# Substitutions in a minibinder against a DUF985 domain-containing protein

The target was a DUF985 domain-containing protein from Actinomycetes.

Target sequence: MTGIRRPATAEALDLQPHPEGGWYRETWRGEVTFRPPGYDGERATATAIYFLLTPGEESRWHVVRSAELWLWHGGGPLRLLLGGDGEQPDTRNPTELVLGTDLAAGQRPQAVVPPGVWQAARPAGDGEALVSCVVSPGFDFTDFRLLPEGNNGKAGNE

Starting binder sequence: NDLFLTAEQKADLAQKHIHEVVKELMGDDPDVQHVSMKAFYGVDPLFADPSVSIKDIYEEAEELIEYYVEEAREEQRRR

Here is the predicted structure of the unmutated complex.
Amino acid sequence: MTGIRRPATAEALDLQPHPEGGWYRETWRGEVTFRPPGYDGERATATAIYFLLTPGEESRWHVVRSAELWLWHGGGPLRLLLGGDGEQPDTRNPTELVLGTDLAAGQRPQAVVPPGVWQAARPAGDGEALVSCVVSPGFDFTDFRLLPEGNNGKAGNE
Amino acid sequence: NDLFLTAEQKADLAQKHIHEVVKELMGDDPDVQHVSMKAFYGVDPLFADPSVSIKDIYEEAEELIEYYVEEAREEQRRR
Repeated sequence: MTGIRRPATAEALDLQPHPEGGWYRETWRGEVTFRPPGYDGERATATAIYFLLTPGEESRWHVVRSAELWLWHGGGPLRLLLGGDGEQPDTRNPTELVLGTDLAAGQRPQAVVPPGVWQAARPAGDGEALVSCVVSPGFDFTDFRLLPEGNNGKAGNE
Repeated sequence: NDLFLTAEQKADLAQKHIHEVVKELMGDDPDVQHVSMKAFYGVDPLFADPSVSIKDIYEEAEELIEYYVEEAREEQRRR
């Protein structure tokens, strides 16, 4: 690949590339911590990131122990996909939500992904989409799982 | 080569190992989450390859962690 150019929005907000696509930066980590039931140790009360997807980019299927609130800020609409709470996401028939402000078309400017529900996202139109993602209890790497690439018998390179 | 490890099992083991190593190196550094995520994504392509052992994945993850810890420290100095 030739070098990665930062979109103007990512430059303005000092966003870093996300390995699975898109651009992000943690903007807030709550200073109050607690021990939520069912977690391995302490967590911040909440964490927040900016997240930017440009056309052709996506957030790969992943799941987090905590609930995640997606808050749309601008650009084009964003398609948020929910794949259920199973061992694997239902990638064939996910629930689709569209983040944006065209309320008459069924868009909503925010959505909550319930704890333990697989999620993925991509721009719904031909423009970029800027959101915040708030995780509560706060994000911790040990609460996160990514759908592995390249399994035999699954879509992807072999 | 580890008999009967699935891509998911390799991912789980790698994730635990990355967490332990990053915690040891960085403690409560605010970039712990970022470093852990980048290292994990770096080894993600290896999980489905049956010729790659979990020990090979651990070694690769450790190299990535060292790289990303230094990257995070450079960014902290810049800001």

All structures and binding outcomes described here were predicted by computation, not measured.

1. Predicted binding after Ser36His was far worse than that of the starting design, the first baseline. Ser36, in the binder's second helix, had rested against target Phe141, whereas the histidine candidate could not be placed reliably on the target. A rigid, polar ring may have fitted poorly beside that phenylalanine. Serine stayed.

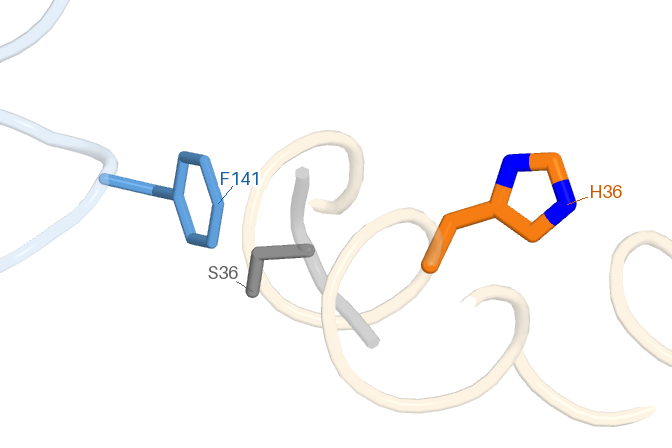
Ser36His beside target Phe141, with the old side chain in gray, the new one in orange and the target in blue. These views use one predicted model apiece and draw its polar contacts as dashes; the discussion ignores those that don't recur across predictions.

2. Applied to this binder, Arg78Gly was predicted to be neutral for binding. Neither arginine nor glycine made a lasting target contact from this spot in the third helix, which probably explains the indifference. The baseline was unchanged.

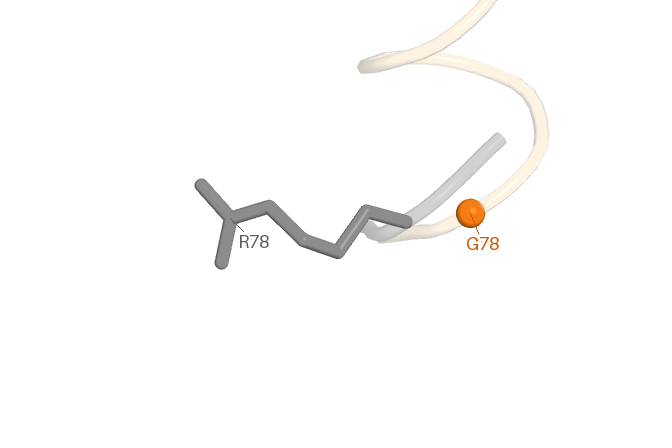
Arg78Gly, with the old binder laid onto the new pose and no target residue near enough to draw.

3. With Gln33Leu, modelled binding weakened sharply. From the second helix, Gln33 had lain against target Asp140 and hydrogen-bonded both to it and to the backbone of target Phe141. Leucine's side chain can form neither bond, a likely reason why no dependable binding arrangement emerged. Glutamine was kept.

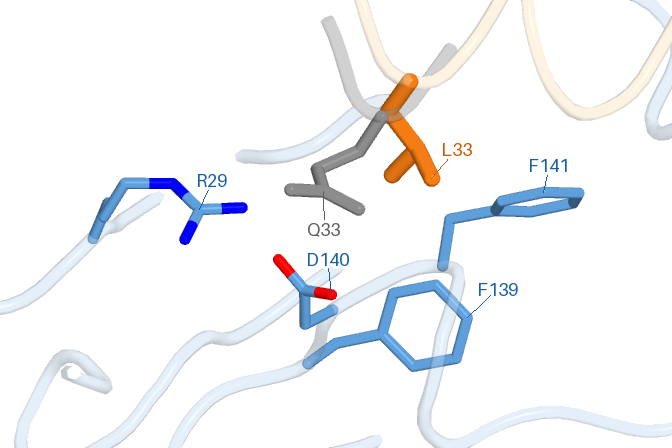
Gln33Leu with target Arg29, Phe139, Asp140 and Phe141.

4. The Ala7Ile candidate showed improved predicted binding. Ala7, in the first helix, had only grazed target Pro148 and Asn151, while isoleucine packed against Pro148. Its larger hydrocarbon side chain plausibly covered the nonpolar proline ring better. Binder Lys38 also gained contact with target Pro19. This candidate became the baseline.

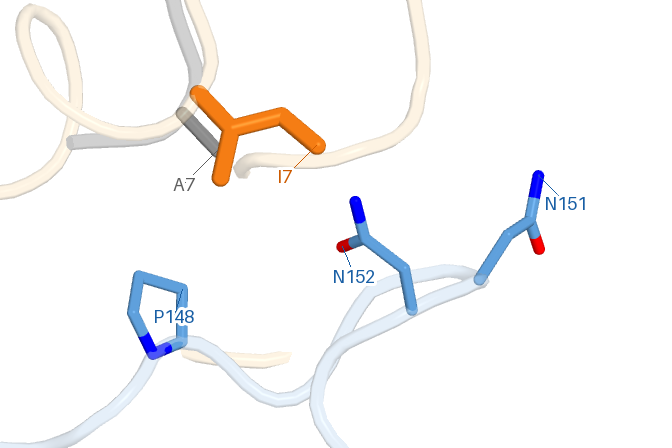
Ala7Ile with target Pro148, Asn151 and Asn152.

5. Relative to the baseline, Met37Phe with Asp44Lys was predicted to bind far worse. In the second helix, Phe37 kept methionine's contacts with target Phe139, Phe141 and Phe144 and added Pro19. Asp44 had formed a salt bridge with target Arg60 while lying near the like-charged Glu149; Lys44 reversed those relationships and touched target Leu146. Binder Glu8 gained packing, but His19, Lys38 and Tyr41 each lost some. Neither substitution could be blamed alone, and both were dropped.

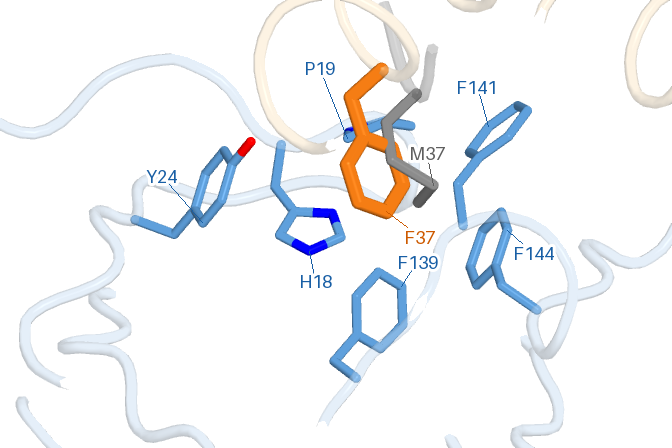
Met37Phe among target His18, Pro19, Tyr24, Phe139, Phe141 and Phe144.

6. Ala11Gln left predicted affinity diminished versus the baseline. Ala11, in the first helix, had scarcely reached target Pro148. Glutamine leaned on that proline and hydrogen-bonded to the backbone of target Leu146. These added contacts did not explain the decline, and the candidate was set aside.

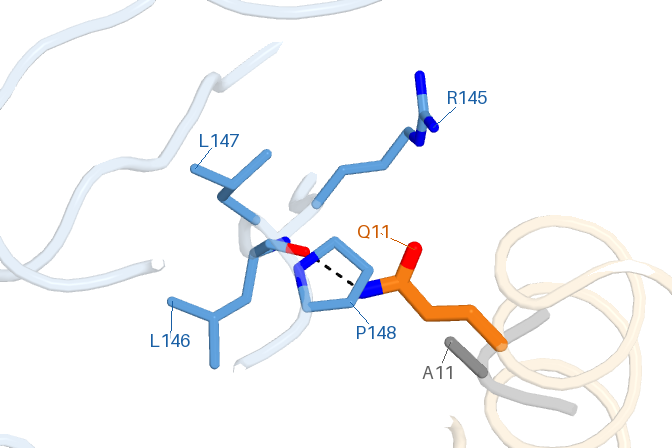
Ala11Gln with target Arg145, Leu146, Leu147 and Pro148.

7. Computed binding after Asp44Ser was worse than that of the baseline. The salt bridge to target Arg60 disappeared, leaving only a glancing contact with target Leu146. Serine removed the like charge near target Glu149, but was perhaps too short to engage the surrounding polar residues. Aspartate stayed.

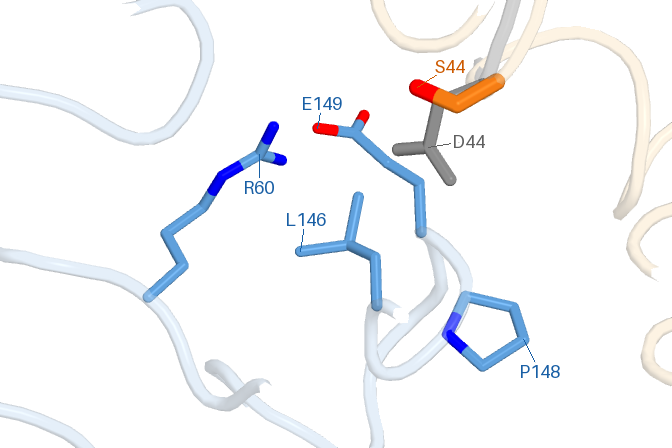
Asp44Ser with target Arg60, Leu146, Pro148 and Glu149.

8. Ile7Tyr was predicted to be strongly detrimental to binding. Tyrosine preserved isoleucine's contact with target Pro148, and also lay against target Glu149 and hydrogen-bonded to its backbone. The contacts offered no reason for the loss, a reminder that more of them need not make a better design. Isoleucine was retained.

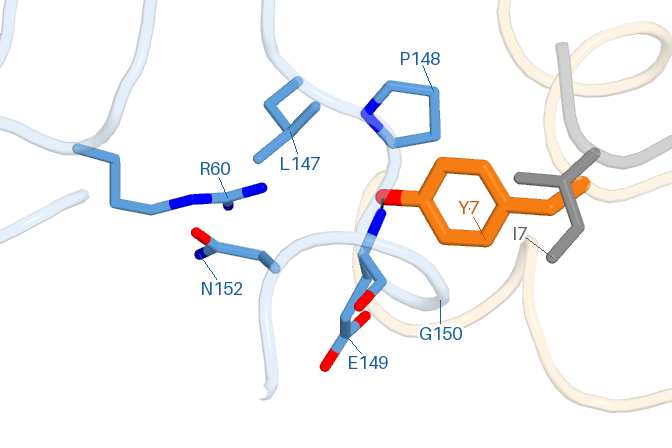
Ile7Tyr with target Arg60, Leu147, Pro148, Glu149, Gly150 and Asn152.

9. With Gln33Trp, predicted binding weakened greatly. In the baseline, Gln33 touched target Phe139 as well as bonding to Asp140 and the Phe141 backbone. The tryptophan candidate yielded no trustworthy complex and was discarded. Its bulky ring probably could not reproduce the hydrogen bonding of glutamine's amide, which is both donor and acceptor.

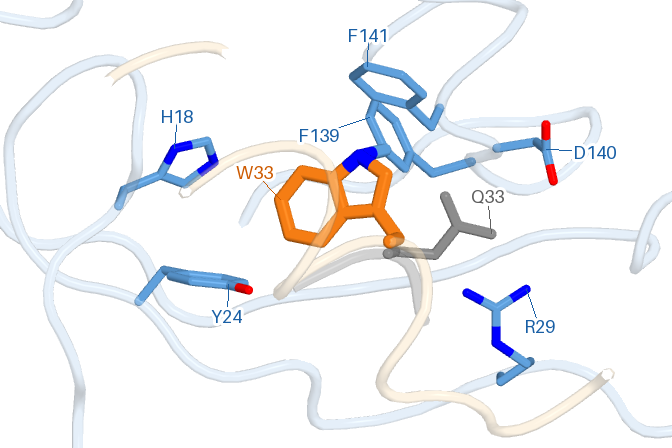
Gln33Trp among target His18, Tyr24, Arg29, Phe139, Asp140 and Phe141.

10. The Arg79Gln candidate showed essentially unchanged predicted binding. Arg79, the binder's last residue, had formed a salt bridge with target Asp14, while glutamine had no persistent partner. An ion pair at a presumably mobile chain end may have been worth little. The baseline stood.

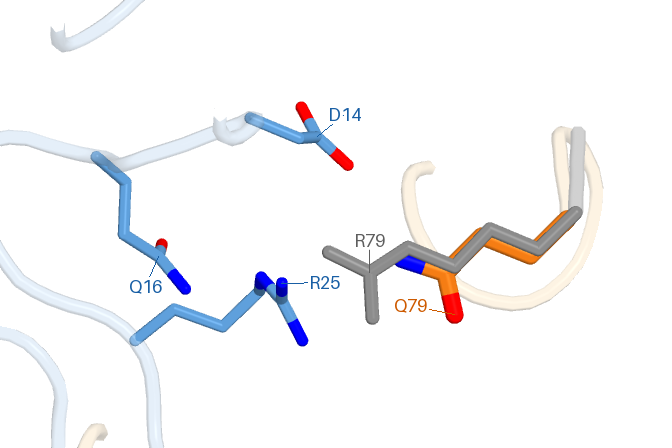
Arg79Gln with target Asp14, Gln16 and Arg25.

11. Relative to the baseline, Ser36Pro was expected to bind far worse. Serine had sat against target Phe141, but with proline the binder's placement was uncertain. Proline lacks the backbone hydrogen that helical bonding needs, so it may have distorted the second helix. It was not adopted.

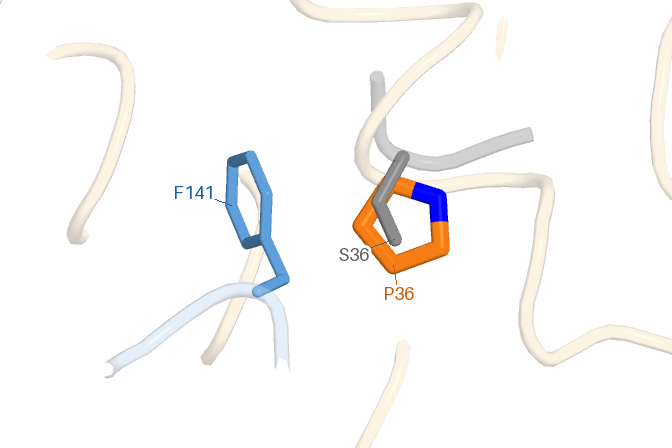
Ser36Pro beside target Phe141.

12. Ile7Phe lowered predicted affinity versus the baseline. Phenylalanine still met target Pro148, but binder Lys38 lost its contact with target Pro19. Together with the tyrosine result, this suggested that a branched aliphatic side chain suited the site better than an aromatic ring. Ile7 remained.

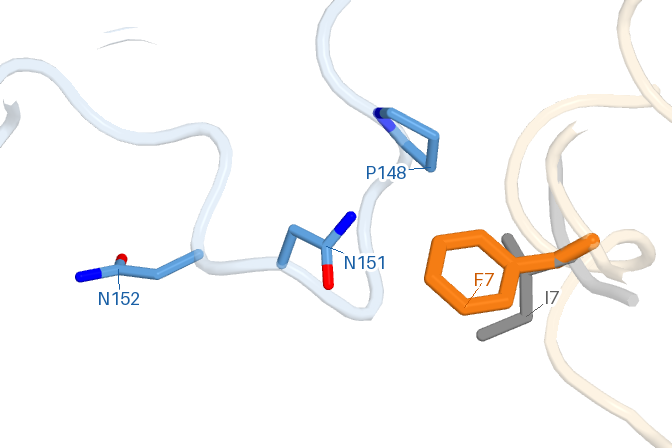
Ile7Phe with target Pro148, Asn151 and Asn152.

13. Modelled binding after Met37Arg and Ala48Gly was far worse than that of the baseline. Met37 had nestled among target Phe139, Phe141 and Phe144, and Ala48, in a binder loop, had brushed target Gly150. No reliable complex was found for the pair. A charge among those nonpolar rings could have been costly, though glycine's flexibility may also have contributed. Neither was kept.

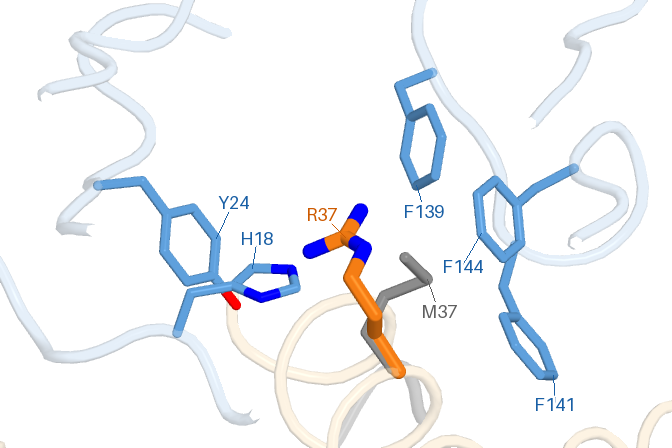
Met37Arg laid onto the earlier design's pose, with target His18, Tyr24, Phe139, Phe141 and Phe144.

14. Applied to the baseline, Gln33Val was predicted to be highly detrimental. Valine still touched target Phe139 but lost all contact with Asp140 and the hydrogen bond to the Phe141 backbone. As with leucine, nonpolar bulk apparently could not replace glutamine's polar interactions. The candidate was dropped.

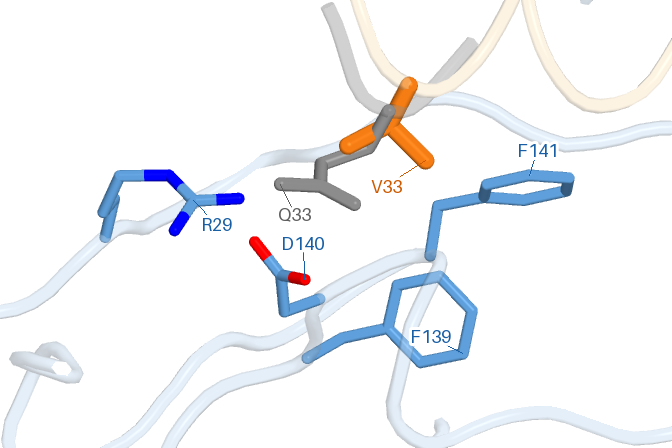
Gln33Val with target Arg29, Phe139, Asp140 and Phe141.

15. With Lys38Arg and Ala48Gly, computed binding weakened. Lys38, in the second helix, had rested on target Pro19, whereas arginine only skimmed target Gln16 and Pro17. Gly48 lost alanine's faint contact with target Gly150. Binder Met37 and Tyr41 gained contacts with target prolines, but binder Gln33 parted from target Phe139, and binder His34 from target Gln16 and Tyr24. This exchange may have been unfavorable, but the substitutions' effects could not be separated. Both were left out.

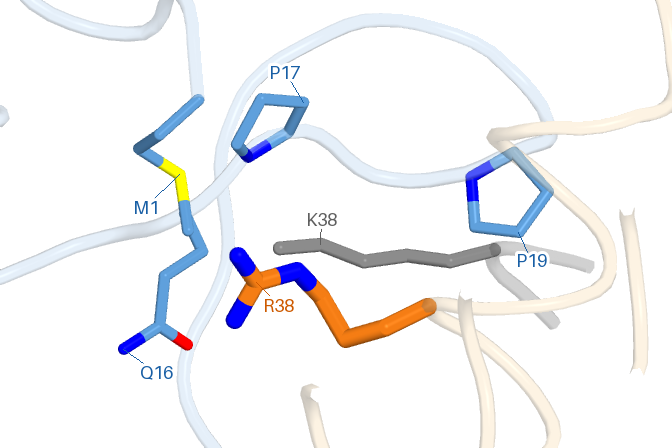
Lys38Arg with target Met1, Gln16, Pro17 and Pro19.

16. The Ala48Phe candidate showed greatly reduced predicted binding. Where alanine had lightly met target Gly150, phenylalanine left the binder without a well-defined position. The large ring may have crowded the target or disturbed the binder's loop, although no contact demonstrated either. Alanine stayed.

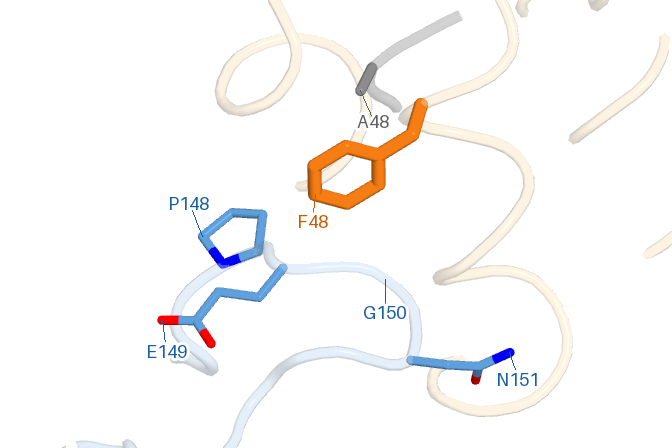
Ala48Phe with target Pro148, Glu149, Gly150 and Asn151.

17. Relative to the baseline, Gln33Val with Met37Phe was predicted to bind far worse. Val33 again kept only target Phe139, forfeiting glutamine's hydrogen bonds. Phe37 added target His18 and Pro19 to methionine's partners, while binder His19, Lys38 and Tyr41 lost packing, as in candidate 5. Valine alone had been very damaging, so phenylalanine's share was unclear, but it provided no rescue. The baseline held.

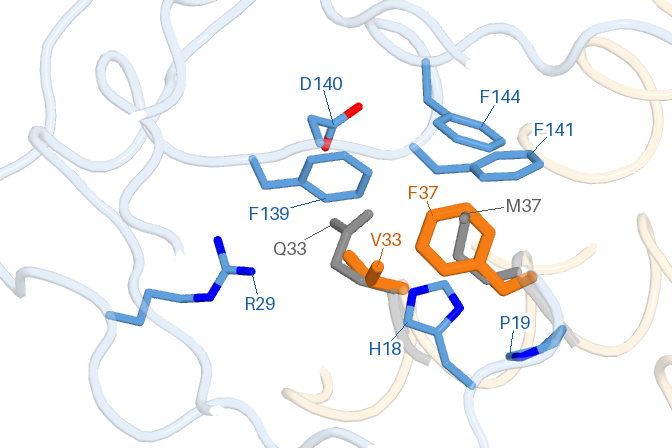
Met37Phe and Gln33Val with target His18, Pro19, Arg29, Phe139, Asp140, Phe141 and Phe144.

18. Ala11Gln with Ser36Met improved predicted affinity over the baseline. Gln11 replaced alanine's marginal contact with target Pro148 by a hydrogen bond to the backbone of target Leu146. Met36, like serine, lay against target Phe141, while binder Gln33 and Lys38 lost their packing with target Phe139 and Pro19, respectively. Because Ala11Gln alone had been unfavorable on this same baseline, the gain pointed to Ser36Met, by itself or in cooperation with Gln11. Flexible, nonpolar and comfortable in a helix, methionine could plausibly mold to the ring as histidine and proline could not. Both substitutions were carried forward.

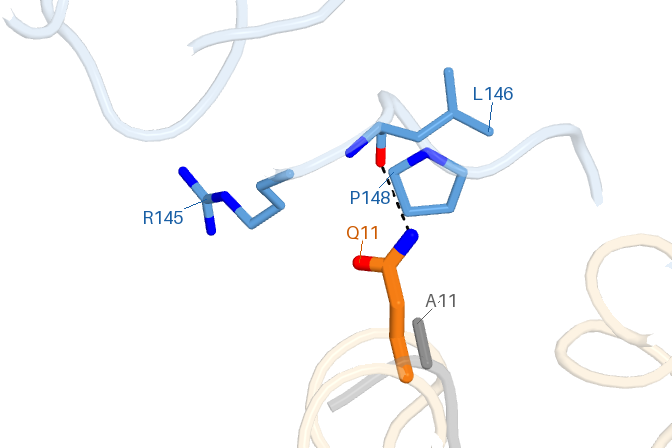
Ala11Gln with target Arg145, Leu146 and Pro148.

19. Predicted binding after Asp44Gln was better than that of the new baseline. Asp44 had paired with target Arg60 but also sat near the negative target residues Glu20 and Glu149. Glutamine made only light contacts with target Pro19, Arg60, Leu146 and Glu149. It may have relieved the repulsion while offering reach that serine, tried on an earlier baseline, lacked. Binder Met37 gained target His18 and binder Phe40 gained target Pro19, whereas binder Ile7 lost target Pro148 and binder His34 lost target Gln16 and its bond to target Tyr24. The substitution was kept.

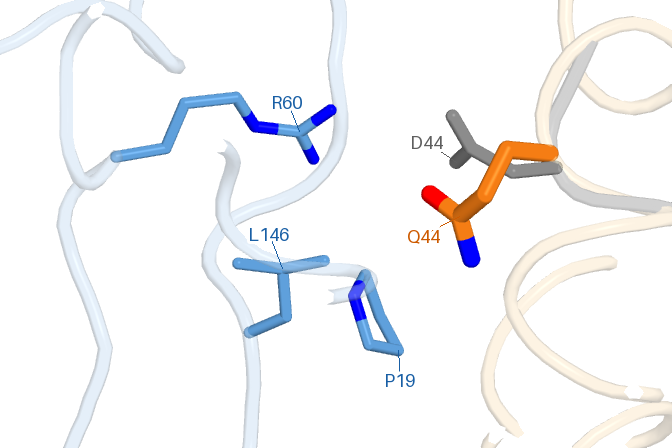
Asp44Gln with target Pro19, Arg60 and Leu146, with the old binder laid onto the new pose.

The best design was candidate 19, carrying Ala7Ile, Ala11Gln, Ser36Met and Asp44Gln. It was predicted to bind far better than the starting design, and its interface was modelled with confidence.

Final binder sequence: NDLFLTIEQKQDLAQKHIHEVVKELMGDDPDVQHVMMKAFYGVQPLFADPSVSIKDIYEEAEELIEYYVEEAREEQRRR

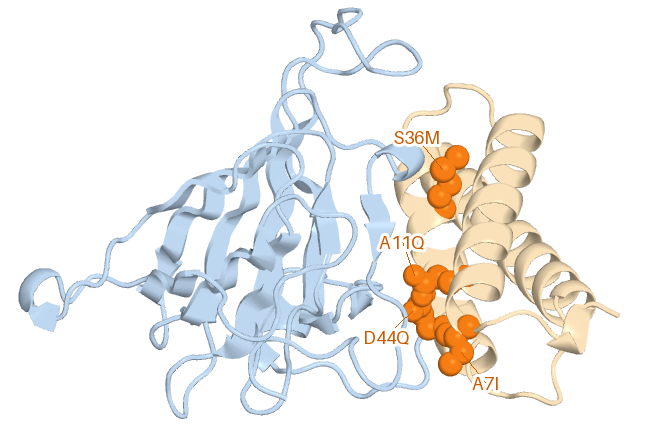
The final complex, with the target in pale blue, the binder in pale orange and side chains that differ from the start as orange spheres.

The predictions favored a binder that surrounded target Phe141, using Ile18 and His19 from the first helix and Met36, Met37 and Phe40 from the second. Binder Met37, Phe40 and Tyr41 extended this largely nonpolar surface to target Pro19. Glutamines supplied the hydrogen bonds: binder Gln33 to target Asp140 and the Phe141 backbone, binder Gln15 to the backbone of target Phe141 and Phe144, and binder Gln11, favorable only alongside Met36, to that of target Leu146. Positions 15, 18, 19, 40 and 41 were never varied, so their roles rested on modelled contacts alone.

Among the binder positions explored, the predictions preferred glutamine at 33, a flexible nonpolar side chain at 36, a long neutral amide at 44 and isoleucine at 7, although its packing did not persist in the final complex. They argued against histidine or proline at 36, aromatic rings at 7 or 48, serine at 44 and hydrophobic replacements at 33. Methionine remained the safer choice at 37, where alternatives were tried only in pairs, and changes at the binder's tail made little difference.